# Editing a minibinder against a plasmid pRiA4b Orf3-like protein

The target is a bacterial plasmid pRiA4b Orf3-like domain-containing protein.

Target sequence: MALSITLHIRLTDIEPEIWRQVCVPADYTLAGLHFVIQAVMGWEDEHLHLFIIDGNRYGVPEDASGGRPISEEGNVRLSHILMEGETFLYVYDFGDDWRHEIKVESIGSKPTELRCLDGKRACPPEDSGGPYAYSDLVEAVRSPKSADPEFLDWVGDFDPEKFDQDLANKRLKALTSSSRH

Starting binder, the first template: MEELIKLIKELTEKALEEAKDNPKVRVQGYADKEGNTLVVVYYDKTTNILEIYIVYKKDGKQHLAVFEFKLPQ

A model of the two together, with the target as the first chain:
């Protein structure tokens, strides 16, 4: 019986990889997973999102009208849809196109708390323009002599290489207190 | 209406042309001057799947329409 799922979540089109490893109770829904991803990335759920799993789209149907139907993410449990070794997509912000490739690394038979186990690099700031614009931001931080001074002011003290795992886990703990699953 | 369909056609043609050099392509454009309707076209040459996302505003809230086509090999 599946009780825990370990996921590897990485942003596509960014090198070196920005990624998170999380362990999630297997009875969470895809809606719960959405909040987990927002928490470990450090985003505020300000844009539309979608899961794409085996060619099927899951999200919030009230945000969709016209075209192909979108299945309700709150009706889908991770243990019922995910298989070990599988990859699927999560897209956040269709303008900036933050695409995540999510791999099911393992499915365990022991209960778990919701936890971030590991990660690398900072998540791109909200509205930083997508993977290619973000790559320019990182270059500016690394080569400030060659960068536009006004752009450096906008960037502030953002450190592209810093992942604050303690903060990620604090945000995840807040989710379990709110019953978002 | 006619502007939206014209943009979808133009972006699709652009995505197919760019796919000659890159197997996964994303192109976008706005169907209006105010920037209220965004069209995003994804094409993955390795699967021959074309996806069209239309993000638009209604009553101050963003909405999404999704279309998907499997193109022949």

All structures here are modeled, and every effect on binding is predicted rather than measured.

## Strand 1 and the target's loop around D97

Trial 1 changes R to L at position 26 and E to D at position 51. Predicted binding shows a loss relative to the template. In the template, binder R26 forms a salt bridge with target D97 and hydrogen-bonds to the backbone of target F94 and G95, while binder E51 pairs with target R57. Leucine has no charge and aspartate has less reach, so either edit could hurt, but the variant cannot be placed reliably.

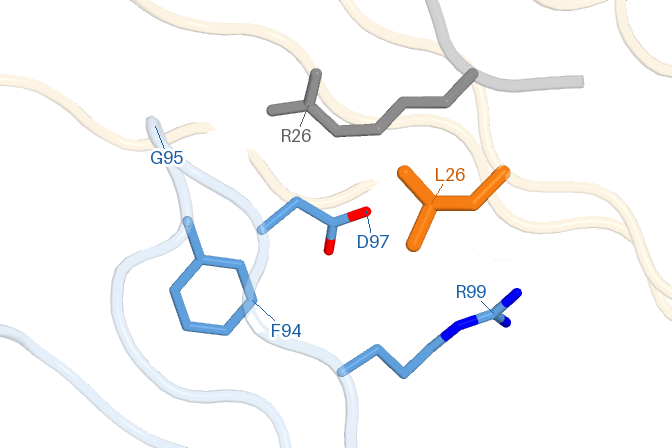
R to L at position 26 near target F94, G95, D97 and R99, with the old side chain gray, the new one orange and target residues blue. The close-ups each come from a single predicted structure, whose polar contacts are dashed; only those that persist from model to model count as bonds in the text.

Trial 2 changes R to F at position 26 and H to R at position 63. In the model, this looks like a step backward. Phenylalanine still touches target D97 but loses arginine's polar bonds. Binder R63 gains a salt bridge with target E62, which apparently does not compensate.

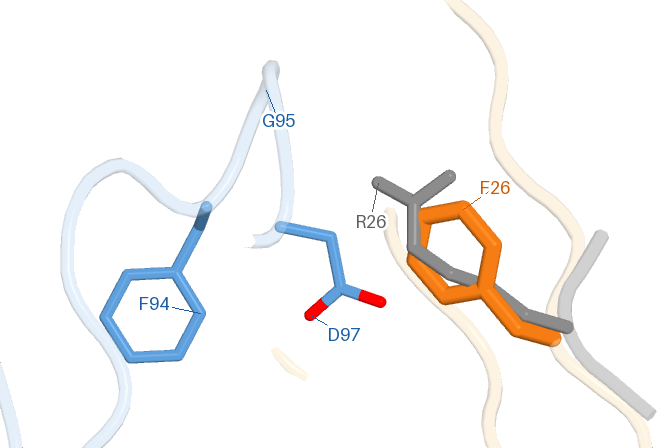
R to F at position 26, with target F94, G95 and D97.

## Strands 3 and 4

Trial 3 changes L to N at position 64. The variant is predicted to underperform the template by a wide margin. Binder L64 rests against target F94, and with asparagine no dependable binding arrangement emerges. A small polar amide is probably a poor partner for that aromatic ring.

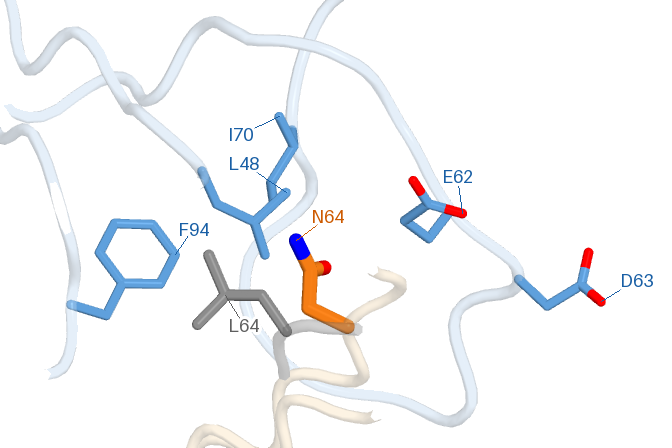
L to N at position 64, with target L48, I70 and F94.

Trial 4 changes Y to R at position 53 and Q to L at position 62. Predicted binding is much weaker. In the template, binder Y53 lies against target L50 and F94 and hydrogen-bonds to target R57, while binder Q62 touches target L48. Arginine may be repelled by R57, but the variant's placement is uncertain and this trial cannot separate the edits.

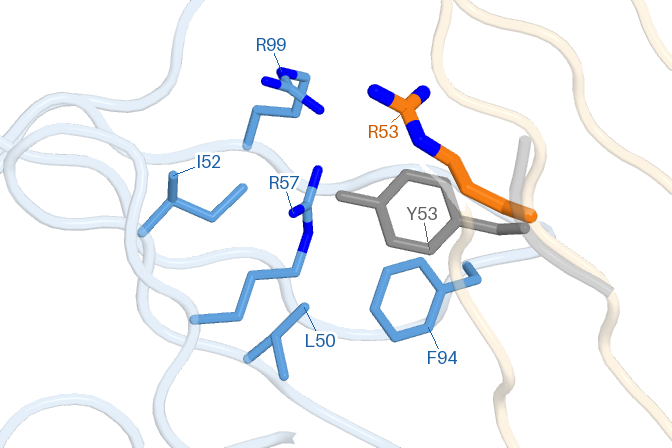
Y to R at position 53, laid onto the template's pose, with target L50, R57 and F94.

Trial 5 changes F to L at position 67. The modeled interface is plausibly as stable as before. Binder F67 leans on target G67, which leucine only grazes, so that contact seems to contribute little. The template keeps phenylalanine.

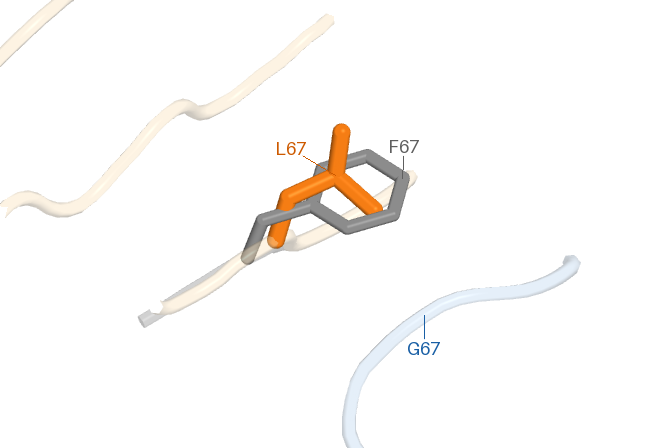
F to L at position 67, with target G67.

Trial 6 changes L to H at position 64 and V to E at position 66. The computed result is a loss in binding. The template's L64 contacts target F94, and its V66 lies against target R57 and shares a backbone hydrogen bond with target R68. Both edits make nonpolar side chains polar, which may spoil the fit, though the model gives no trustworthy new contacts.

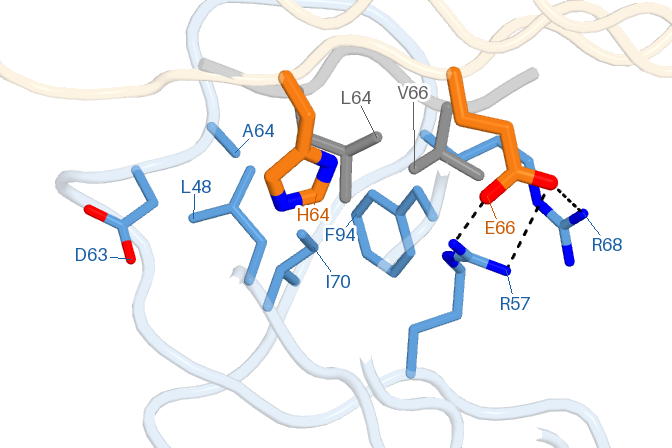
L to H at position 64 and V to E at position 66, with target R57, R68 and F94.

Trial 7 changes H to F at position 63. The prediction looks like a wash. Histidine only brushes target L48, E62 and D63, and phenylalanine settles against D63 without evident benefit. The starting design remains the template.

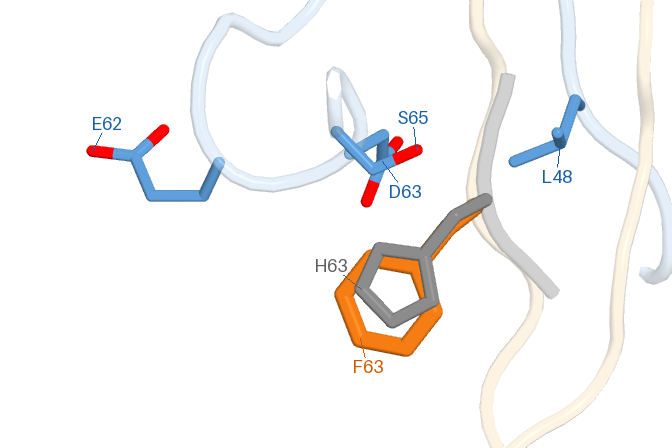
H to F at position 63, with target L48, E62, D63 and S65.

## The loop before strand 1

Trial 8 changes P to R at position 23. The variant outperforms the template in predicted binding and replaces it. Neither residue holds a lasting contact with the target. Elsewhere, binder Y42 gains a hydrogen bond to target R99, and binder R26 loses its bond to target G95. Removing proline may let the loop adjust, but the contacts do not clearly explain the gain.

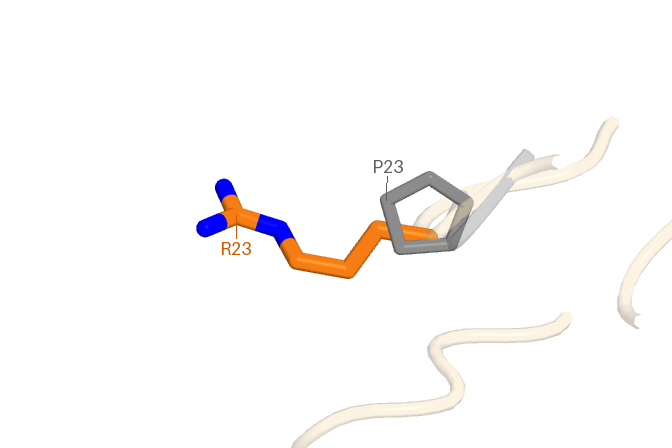
P to R at position 23, with the old binder laid onto the new pose and no target residue close enough to draw.

## Around target R57 and R68

Trial 9 changes E to K at position 51. Binding is expected to be far weaker. Binder E51 forms a salt bridge with target R57, whereas the lysine variant finds no convincing placement. Reversing the charge probably turns attraction into repulsion.

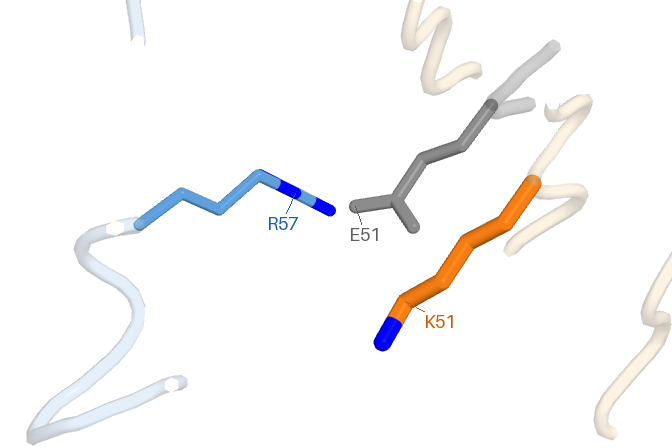
E to K at position 51, with target R57.

Trial 10 changes E to R at position 68. The modeled interface is plausibly much less stable. Binder E68 forms salt bridges with target R57 and R68. The new arginine still touches target R68, but now sets like charges side by side. Binder Y42 also loses its bond to target R99, and binder V66 its contact with target R57.

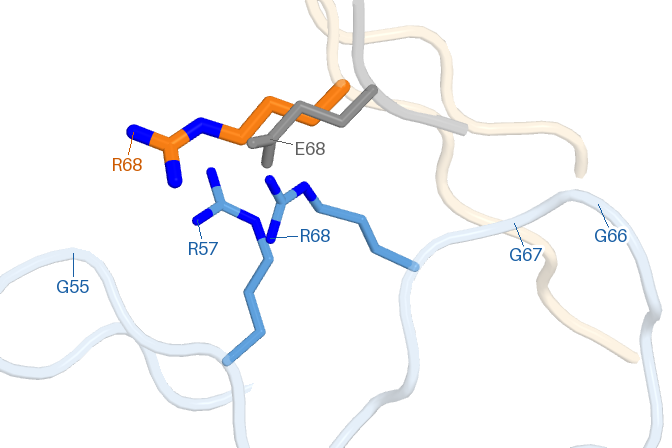
E to R at binder position 68, with target R57, G67 and R68.

Trial 11 changes E to A at position 51 and F to V at position 67. The result is a predicted loss against the template. Alanine hardly reaches target R57, and valine gives up phenylalanine's contacts with target S65 and G66, although binder E68 now rests against R57. Since position 67 tolerates leucine, the missing salt bridge is the likelier cause, but neither edit is tested alone.

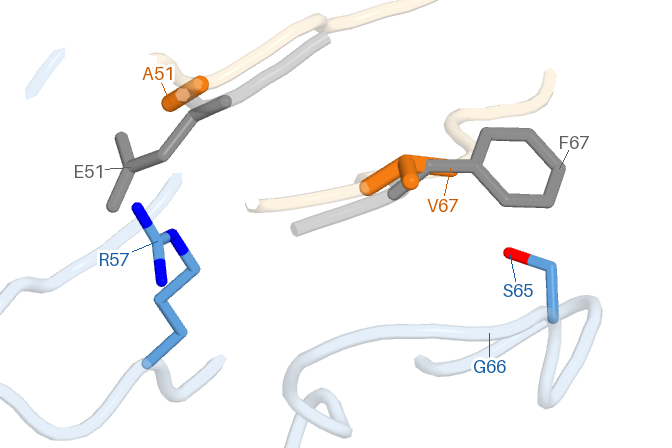
E to A at position 51 and F to V at position 67, with target R57, S65 and G66.

Trial 12 changes E to Q at position 51 and E to P at position 68. As modeled, this looks like a setback. Glutamine hydrogen-bonds to target R57 and proline touches target R68, but both positions lose their salt bridges, which probably matters. Other contacts shift too: binder L38 leaves target F94, binder V55 leaves target L48, and binder L64 trades target I70 for D63 and A64.

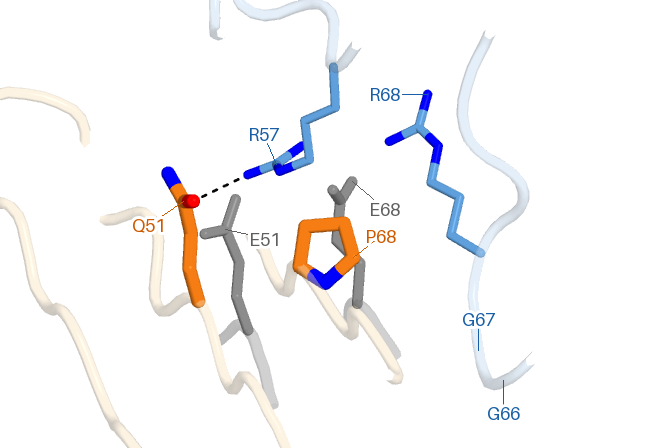
E to Q at position 51 and E to P at position 68, with target R57 and R68.

Trial 13 changes Y to R at position 53, this time alone. Predicted binding falls far short of the template's. Tyrosine offers a ring to target L50 and F94 and a hydrogen bond to target R57, while the arginine variant has no reliable fit. Positive charge probably suits neither those nonpolar residues nor R57, and this edit could by itself account for trial 4.

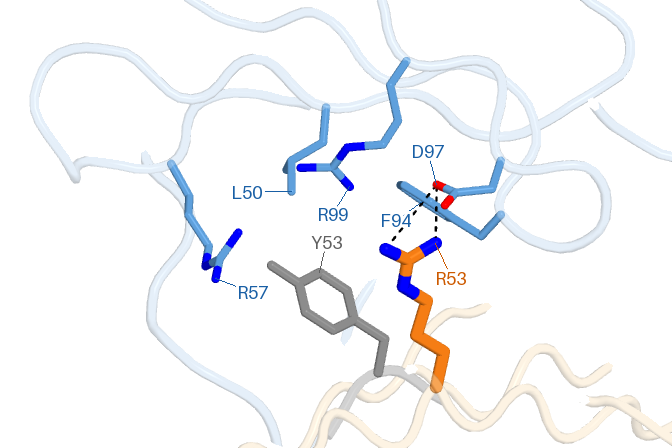
Y to R at position 53, with target L50, R57 and F94.

## From target Y132 to the patch around F94

Trial 14 changes A to G at position 19 and K to R at position 24. Predicted binding is stronger, and both edits join the template. Position 19 has no steady target contact before or after. Unlike the lysine, binder R24 engages the target, forming a salt bridge with D97 and a backbone hydrogen bond to Y132, despite lying against the positive R99. Binder N22 now touches target Y132, and binder R23 pairs with target D13, while binder R26 lets go of target F94 and D97. R24 seems to take over at D97, though its effect is not isolated from the glycine's.

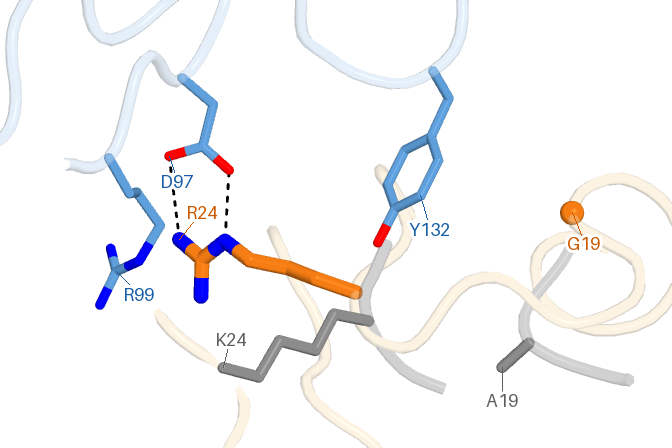
A to G at position 19 and K to R at position 24, with the old binder laid onto the new pose beside target D97, R99 and Y132.

Trial 15 changes R to A at position 26 and Q to H at position 62. The computed interface is about as stable as before, and neither edit is kept. Histidine preserves glutamine's contact with target L48. Binder R26 by now only skims target G95, so alanine, which makes no lasting contact, probably has little to lose. A residue's value can depend on the template around it.

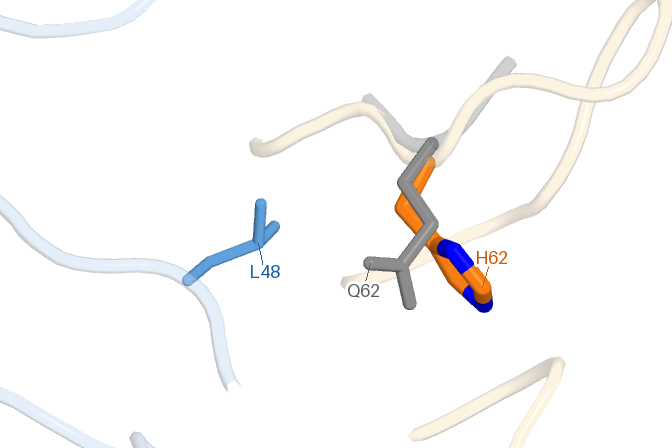
Q to H at position 62, with target L48.

Trial 16 changes L to M at position 64. Predicted binding suffers a large loss. Binder L64 nestles among target L50, I70 and F94 and makes a backbone hydrogen bond to target E62. Methionine keeps only F94 and adds target L48. Both side chains are hydrophobic, so leucine's branched shape appears to matter.

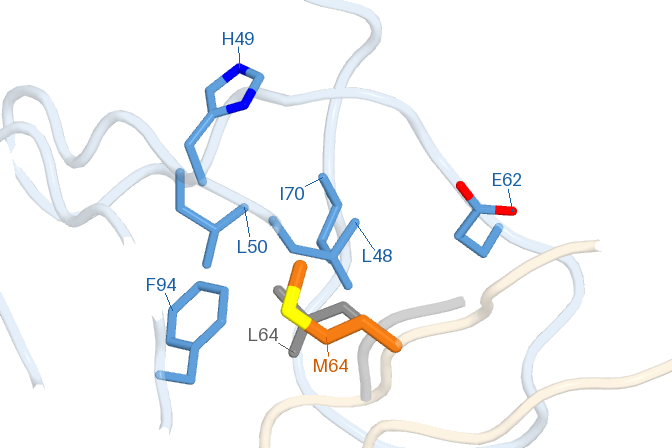
L to M at position 64, with target L48, L50, E62, I70 and F94.

## The interface as a whole

The best design comes from trial 14 and carries A to G at position 19, P to R at position 23 and K to R at position 24. It is predicted to bind far better than the start, with a confidently modeled interface.

Its sequence: MEELIKLIKELTEKALEEGKDNRRVRVQGYADKEGNTLVVVYYDKTTNILEIYIVYKKDGKQHLAVFEFKLPQ

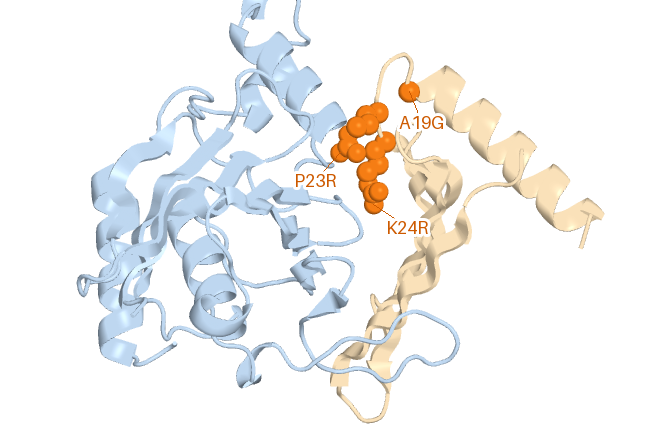
The whole final complex, with the target pale blue, the binder pale orange and side chains that differ from the start as orange spheres.

The predictions favor a binder that covers target F94 with well-fitting side chains: leucine at 64 and tyrosine at 53, accompanied by binder L38 and V55. They favor glutamates at 51 and 68 facing target R57, R68 and R99, with binder V66 pairing its backbone with target R68. Arginines at 23 and 24, modeled alongside glycine at 19, extend the interface to target D13, D97 and Y132.

Binder positions 63 and 67 tolerate some change, as do 26 and 62 in the best design. The edits to avoid, on these predictions, are positive charge at 51, 53 or 68 and replacement of binder L64, even by methionine. Neutralizing the two glutamates also looks unfavorable, though that evidence comes only from paired edits.